# A nanobody against a Sphingomonadales peptidoglycan binding domain

The target was a peptidoglycan binding domain-containing protein from Sphingomonadales, possibly a single domain of a longer chain.

Target sequence: MGPGIATGFLQRSLNALNRNGRDFTEIAVDRQIGGKTLAALQTFLQRRRPDGETILLKAVEALQGARYIKLAEQRPANEAFLYGWLAHRIS

The site was largely helical, with hydrophobic side chains beside charged and polar ones. The binder was a nanobody, numbered here sequentially rather than by an antibody scheme.

Starting design: QVQLAESGGGLVQPGGSLRLSCSASGGTDDLLRMGWYRQAPGKQRELVASILFFFGDVTNYADSVKGRFTISRDNVEKRVYLEMNNLKPEDTAVYYCNAHTLNGPYWGQGTQVTVSS

Co-folded model of the target and the binder:
């Protein structure tokens, strides 16, 4: 997974957790770490204490899992990889 | 898989200082965050401080340690430090290094910090 994909997951997760714009102005999902993304991240962490960071990382991880499911649906050979990834995550 | 190596715990008097260190090795290319949690007897494990690697090195601190503890990192070695100043008896706990990757969290074995007269 490249840094751009992880940044996109962060941006999507921040927007999804933003309580209809209550915590920050919704940000573009452009896969670039810029000032607006950093400000939203900082505001989220400040406003969603004490567990916000943990919840945010879980959301990012869920998007990674969804990506692996999509890859398995597209190519059956990826199914064993998905199974191993999920088994590691659940433990 | 990520391996974590912790050091720096010990016994210190109230008002004293300690520096914890943790290095991550192995599959660290997807490393999103490193940080420190602590667990005192009879209490749940709680976040102390963290630093987000991919996301502009944003730091996060528990309210109880703000202004006293500082997290920092060494980019080359995937290593973090926790500078603990003005230590108090309530800081007594096992401190755990944590690394969070896109493939899940990893934990160190823990290091004891004891603040006592």
């Amino acid at each position: 997974m490249g840094p751009g994909i992880a940044t996109g997951f962060l941006q999507r997760s921040l927007n999804a957790l933003n309580r209809n714009g209550r915590d920050f102005t919704e940000i573009a999902v452009d896969r670039q770490i810029g000032g607006k993304t950093l400000a939203a991240l900082q505001t989220f962490l400040q406003r969603r204490r004490p567990d916000g960071e943990t919840i945010l990382l879980k959301a990012v991880e869920a998007l990674q899992g969804a990506r692996y499911i999509k890859l398995a649906e597209q190519r059956p050979a990826n199914e064993a990889f998905l199974y191993g990834w999920l088994a590691h995550r659940i433990s | 898989q990520v391996q974590l190596a912790e050091s720096g715990g010990g016994l210190v008097q109230p008002g004293g200082s300690l520096r914890l260190s943790c290095s991550a090795s192995g599959g660290t290319d997807d490393l999103l965050r490193m940080g420190w949690y602590r667990q005192a007897p009879g209490k749940q494990r709680e976040l102390v401080a963290s630093i987000l690697f991919f996301f502009g090195d944003v730091t996060n601190y528990a309210d109880s340690v703000k202004g006293r503890f500082t997290i920092s990192r060494d980019n080359v070695e995937k290593r973090v430090y926790l500078e603990m100043n003005n230590l108090k008896p309530e800081d007594t706990a096992v401190y755990y290094c944590n690394a969070h990757t896109l493939n899940g969290p990893y934990w160190g074995q823990g290091t004891q910090v004891t603040v006592s007269s």

Every structure was computed, and every statement about binding was inferred from those models, not measured. Each mutant was built on the best design so far, called the working design, and compared with it.

## CDR3 and the CDR2 strands

The first mutant put threonine in place of Leu102, tyrosine in place of Gly104 and phenylalanine in place of Tyr106. Leu102 had rested on the target's Met1, Gly104 had grazed its Glu61 and Arg89, and Tyr106 had hydrogen-bonded to its His88. Predicted affinity held level, and the starting design stayed. Thr102 still met Met1 and Tyr104 lay against the target's Trp85 and His88, but Phe106, lacking a hydroxyl, had no stable partner. Gains and losses may have cancelled.

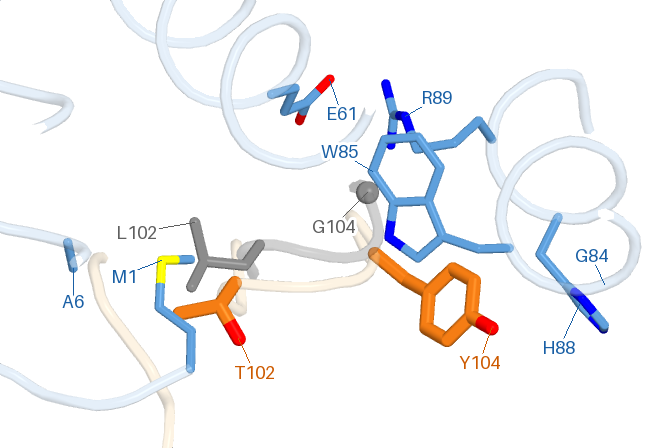
Threonine in place of Leu102 and tyrosine in place of Gly104 near Met1, Trp85 and His88, with old side chains gray, new ones orange and target residues blue. Here and below, any dashes link polar atoms that lie close in one sampled model; the text counts only contacts that most of the models share.

Next came arginine in place of Ser50, tyrosine in place of Val58 and tyrosine in place of Asn103. On the target, Ser50 had hydrogen-bonded to Glu53, Val58 had touched Leu41 and Gln42, and Asn103 had hydrogen-bonded to Trp85. Predicted affinity fell, and the complex could not be modelled reliably. All the new side chains were larger, so crowding was plausible, though none could be singled out.

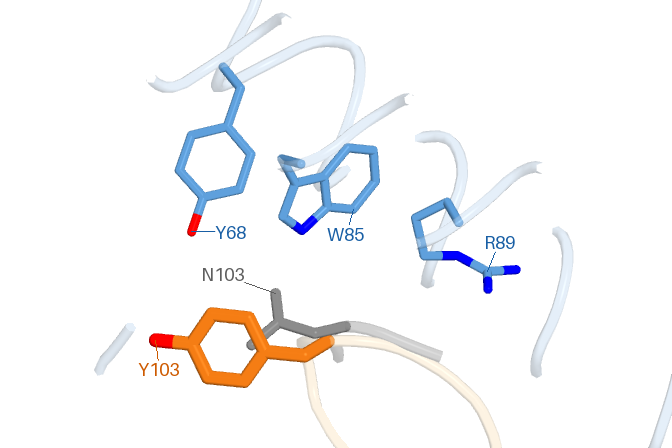
Tyrosine in place of Asn103, overlaid on the earlier pose near the target's Tyr68, Trp85 and Arg89.

Another mutant carried aspartate in place of Ser50, glutamine in place of Gly56 and threonine in place of Val58. Ser50 and Val58 had the partners just described, while Gly56 had skimmed the target's Leu38. This combination lowered predicted affinity and left the binding mode uncertain. Aspartate beside the target's acidic Glu53 could have been repelled, although the other substitutions may have contributed.

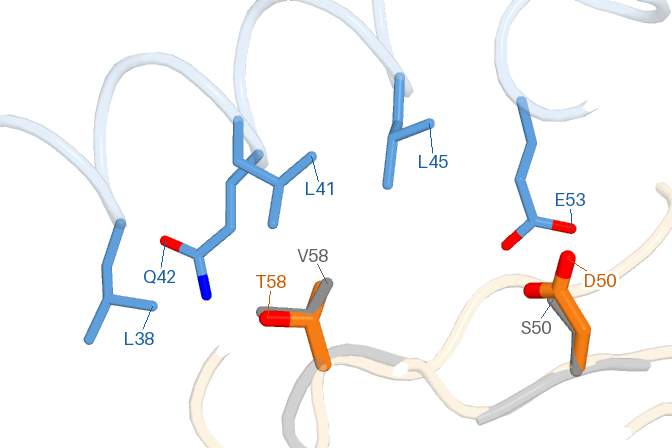
Threonine in place of Val58 and aspartate in place of Ser50, overlaid on the earlier pose near the target's Leu41, Gln42 and Glu53.

Isoleucine in place of Leu102 reshaped the side chain that had met the target's Met1. Predicted affinity was essentially unchanged, so leucine stayed. Ile102 instead contacted the target's Ala6, Phe9, Val60 and Gln64. As with the threonine mutant, the position appeared tolerant, and a wider spread of contacts brought no evident benefit.

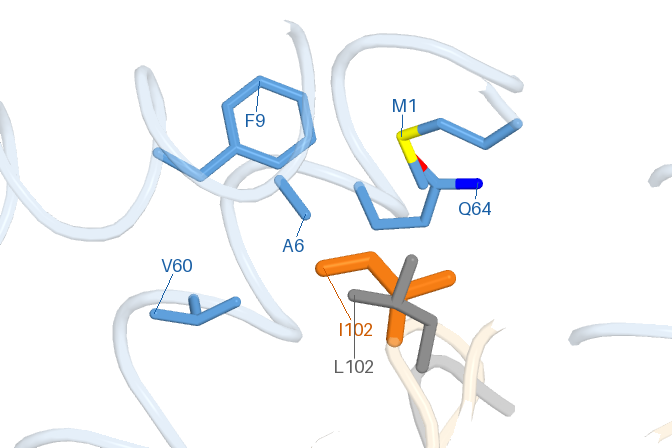
Isoleucine in place of Leu102, with the target's Met1, Ala6, Phe9, Val60 and Gln64.

## Around the target's Glu53 and Leu57

Proline in place of Arg33 altered a CDR1 residue that had formed a salt bridge with the target's Glu53 and lain along its Leu57. A fall in predicted affinity followed, with no dependable placement of the binder. Proline offered neither the charge nor the reach of arginine, and may also have strained the backbone.

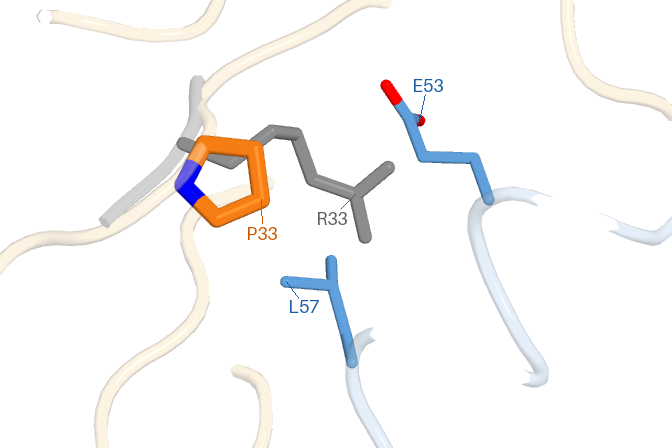
Proline in place of Arg33, overlaid on the earlier pose beside the target's Glu53 and Leu57.

The next mutant combined phenylalanine in place of Leu32, glycine in place of Arg33 and serine in place of Tyr106. Leu32 had only brushed the target's Ala6, Leu57 and Val60; Arg33 had supplied the salt bridge, and Tyr106 the bond to the target's His88. Predicted affinity fell, and the models gave no trustworthy complex. Given the proline result, losing Arg33 was the likeliest cause.

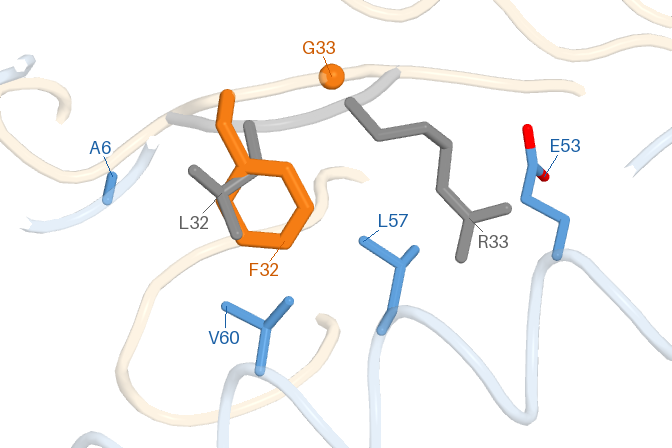
Phenylalanine in place of Leu32 and glycine in place of Arg33, overlaid on the earlier pose near the target's Ala6, Glu53, Leu57 and Val60.

Proline in place of Ser50 changed only the CDR2 residue that had hydrogen-bonded to the target's Glu53. Predicted affinity dropped, and the binder's position became uncertain. Every replacement of this serine so far had fared similarly, suggesting that a small hydroxyl suited the spot, though proline could also have distorted the strand.

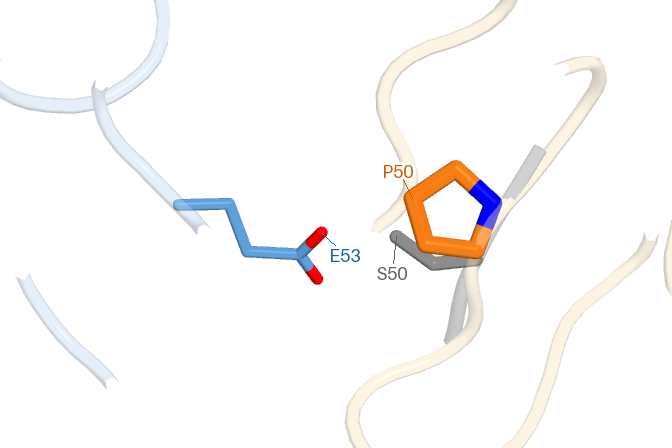
Proline in place of Ser50, with the target's Glu53.

Phenylalanine in place of Leu52 enlarged a CDR2 side chain that had leaned on the target's Leu41. Predicted affinity rose, and this mutant became the working design. Phe52 kept Leu41 and also reached the target's Glu53. The binder's framework joined in, Leu47 touching Glu53 and Asn60 bonding to it while meeting the target's Leu45, although the binder's Phe54 left the target's Pro3. The ring probably filled the space between Leu41 and Glu53 more completely.

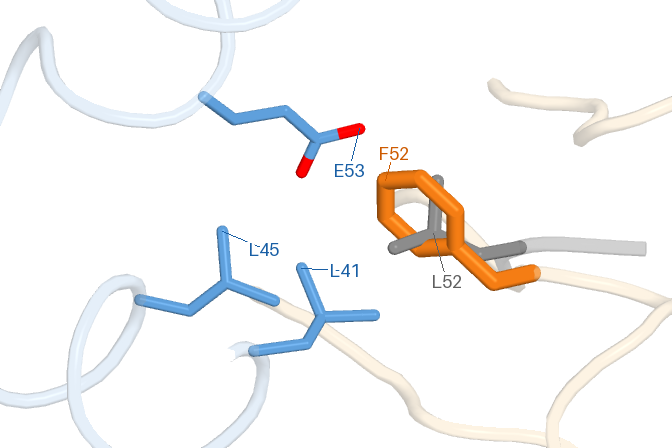
Phenylalanine in place of Leu52, among the target's Leu41, Leu45 and Glu53.

## The hydrophobic face under CDR2 and CDR1

Tryptophan in place of Phe55 was tested with threonine in place of Val58 and arginine in place of Gly104. In the working design, Phe55 had sat among the target's Leu10, Ile33, Leu38 and Leu41, Val58 against its Leu41 and Gln42, and Gly104 marginally near its Gln64. The set raised predicted affinity and was carried forward whole. Trp55 gave up Leu38 but extended to the target's Ala6 and Thr7, hydrogen-bonding to the latter. Thr58 retained Leu41, while Arg104 hardly engaged the target. A large hydrophobic indole with a hydrogen-bond donor looked well suited to this patch, but no mutant isolated its contribution.

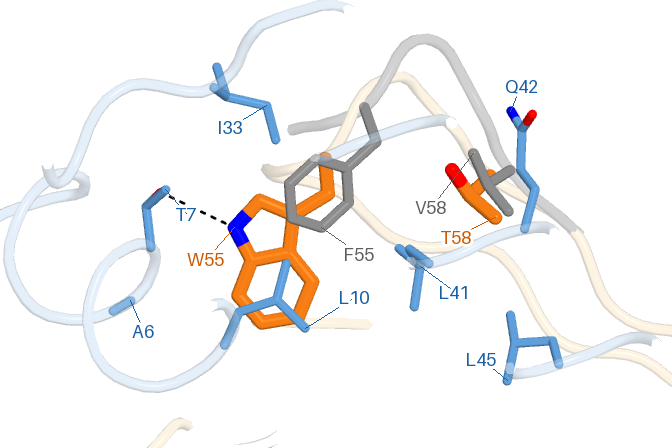
Tryptophan in place of Phe55 and threonine in place of Val58, with the target's Ala6, Thr7, Leu10, Ile33 and Leu41.

Phenylalanine in place of Leu32 was then tried alone, where leucine had made only glancing contact with the target's Ala6, Leu57 and Val60. Predicted affinity rose, and the substitution joined the working design. Phe32 settled against Leu57, probably closing a hydrophobic gap. Elsewhere, the binder's Asn103 gained a hydrogen bond to the target's Tyr68, while the binder's His100 lost contact with the target's Glu61. The result strengthened the suspicion that losing Arg33 had harmed the earlier Phe32 mutant.

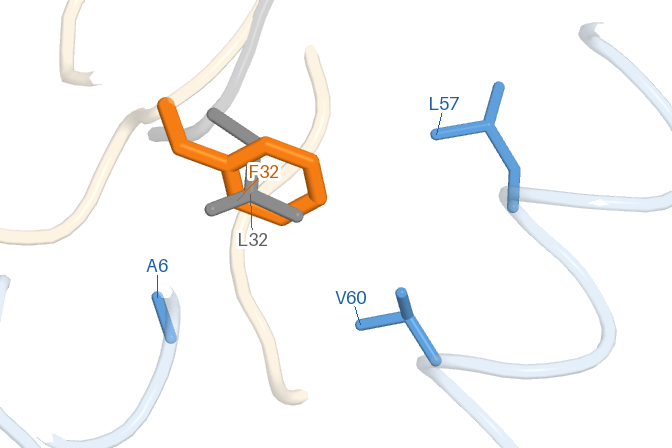
Phenylalanine in place of Leu32, beside the target's Ala6, Leu57 and Val60.

Aspartate in place of Gly56 added a side chain where CDR2 had just skirted the target's Leu38. Predicted affinity fell, and glycine was retained. Asp56 did contact Leu38, but a charge against a hydrocarbon side chain was probably costly, and the turn may have needed glycine's flexibility.

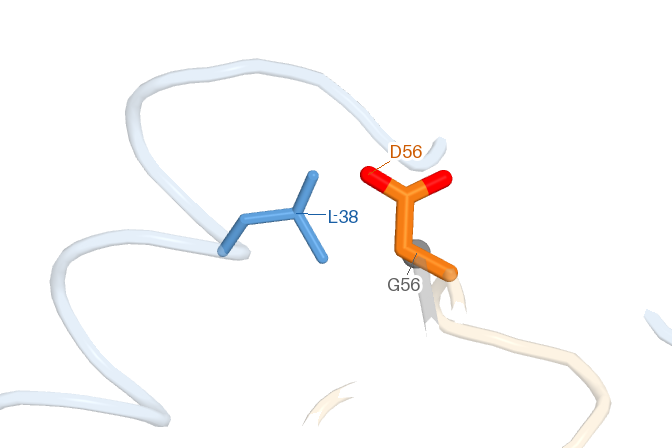
Aspartate in place of Gly56, next to the target's Leu38.

A further mutant had histidine in place of Ser50, arginine in place of Phe52 and valine in place of Trp55. Ser50 and Phe52 had engaged the target's Glu53, and Trp55 the patch around its Leu10. Predicted affinity fell steeply, and no credible complex emerged. The hydroxyl and both aromatic side chains had gone together, so the loss could not be apportioned.

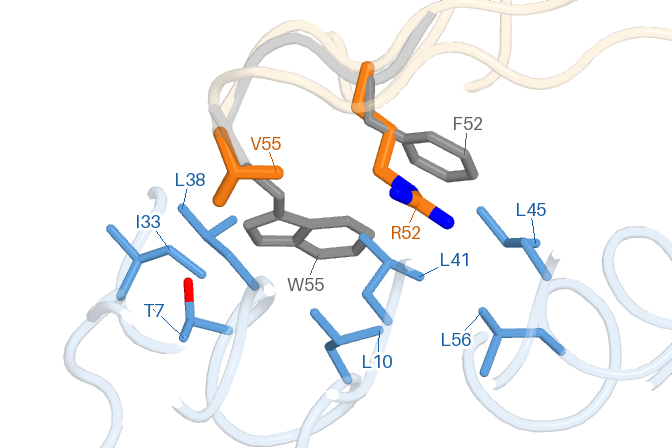
Valine in place of Trp55 and arginine in place of Phe52, overlaid on the earlier pose near the target's Thr7, Leu10, Ile33 and Leu41.

Tryptophan in place of Thr58 added bulk to a residue that had touched the target's Leu41. The fall in predicted affinity was large. Trp58 reached the target's Gln42 and Leu45 as well, but the binder's Trp55 lost its packing against the target's Ala6, Thr7 and Leu41. The new ring apparently dislodged its neighbour. Valine and threonine had both been accommodated here, whereas the earlier tyrosine mutant had also fared poorly.

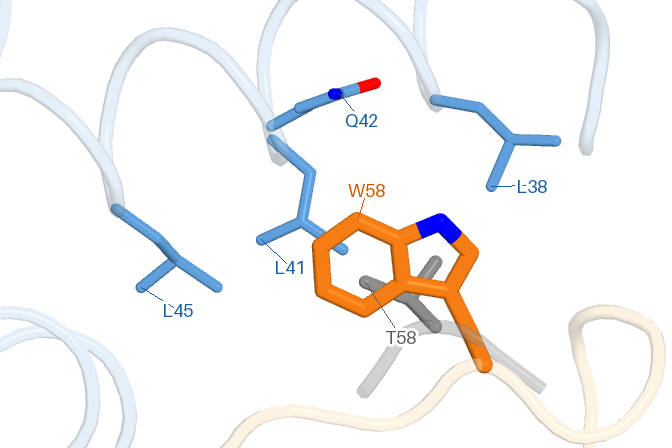
Tryptophan in place of Thr58, against the target's Leu38, Leu41, Gln42 and Leu45.

## CDR3 between the target's Leu57 and Trp85

Glutamine in place of His100 replaced a ring that had rested against the target's Leu57. Predicted affinity scarcely moved, and histidine stayed. Gln100 found no consistent partner, suggesting that the histidine contact had contributed little.

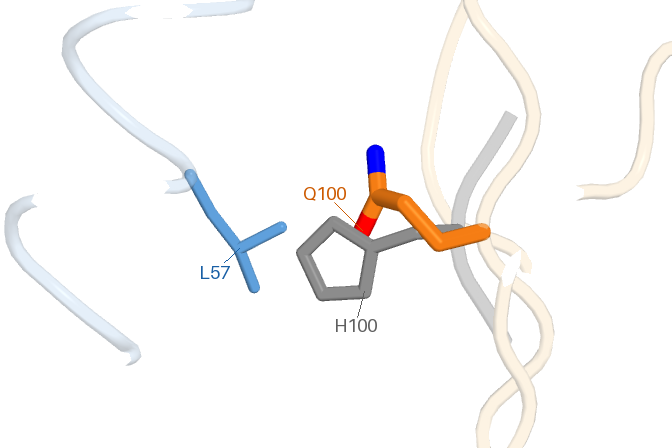
Glutamine in place of His100, near the target's Leu57.

Arginine in place of His100 changed the same Leu57 contact. Predicted affinity rose, and the mutant became the working design. Arg100 still lay against the target's Leu57, while the binder's Trp55 packed less closely with the target's Thr7. The contacts did not explain the gain. Attraction to the target's nearby Glu61 was conceivable, but no salt bridge appeared.

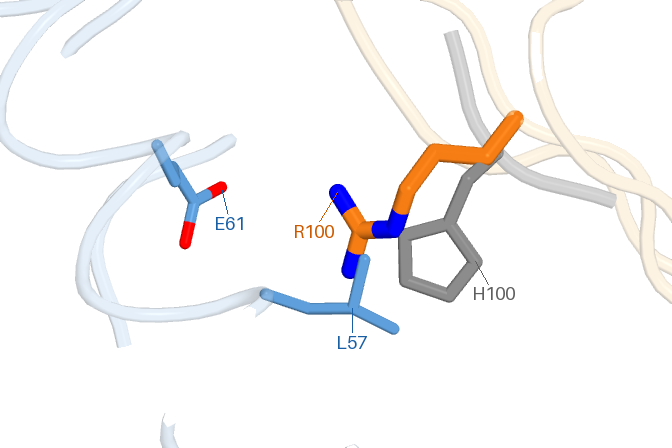
Arginine in place of His100, with the target's Leu57 and Glu61.

Arginine in place of Asn103 changed a residue that had hydrogen-bonded to the target's Gln64 and Tyr68, and through its backbone to Trp85. Predicted affinity fell, so asparagine stayed. Only the backbone bond survived, and the binder's Leu102 lost its contacts with the target's Ile5, Phe9 and Gln64. The short amide had probably held the loop in a way that a long side chain could not, consistent with the earlier Tyr103 mutant.

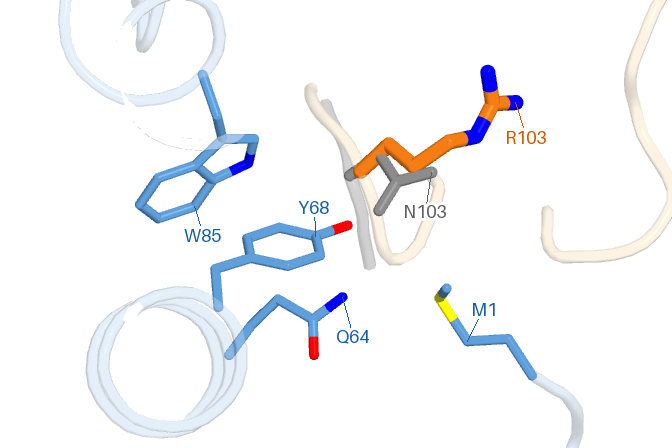
Arginine in place of Asn103, with the target's Gln64, Tyr68 and Trp85.

## The whole interface

The best design was the Arg100 mutant, which also carried Phe32, Phe52, Trp55, Thr58 and Arg104. Its predicted affinity was far above that of the starting design, and its interface was modelled with confidence.

Final design: QVQLAESGGGLVQPGGSLRLSCSASGGTDDLFRMGWYRQAPGKQRELVASIFFFWGDTTNYADSVKGRFTISRDNVEKRVYLEMNNLKPEDTAVYYCNARTLNRPYWGQGTQVTVSS

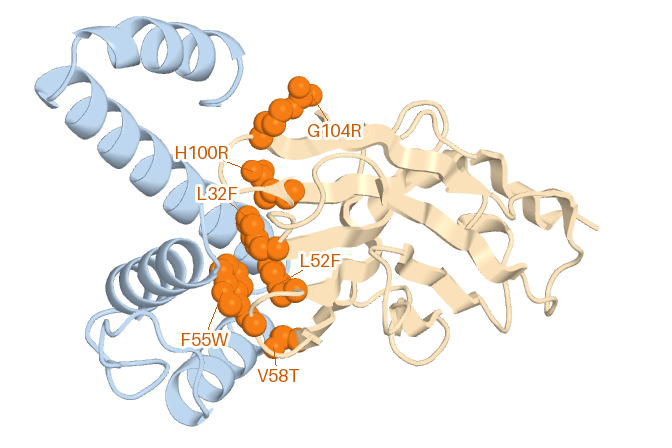
The final complex, with the target pale blue, the binder pale orange and side chains that differ from the start as orange spheres.

The predictions favored a binder that surrounded the target's Glu53 with a positive Arg33, a small hydroxyl at Ser50 and an aromatic Phe52. They also favored rings on the hydrophobic surface: Phe32 against the target's Leu57 and, less certainly because it arrived with other substitutions, Trp55 among its Ala6, Leu10, Ile33 and Leu41. In CDR3, they preferred arginine at position 100 and the short amide of Asn103 facing the target's Gln64 and Tyr68. The framework's Asn60, Tyr61 and Asp63 engaged the target's Arg49 but were never varied.

The predictions argued against replacing the binder's Arg33 or Ser50, placing aspartate at position 56, adding bulk at 58 or lengthening the side chain at 103. Extra contacts were no guarantee of higher predicted affinity, particularly when they brought a charge against a hydrophobic residue or displaced a well-seated neighbour.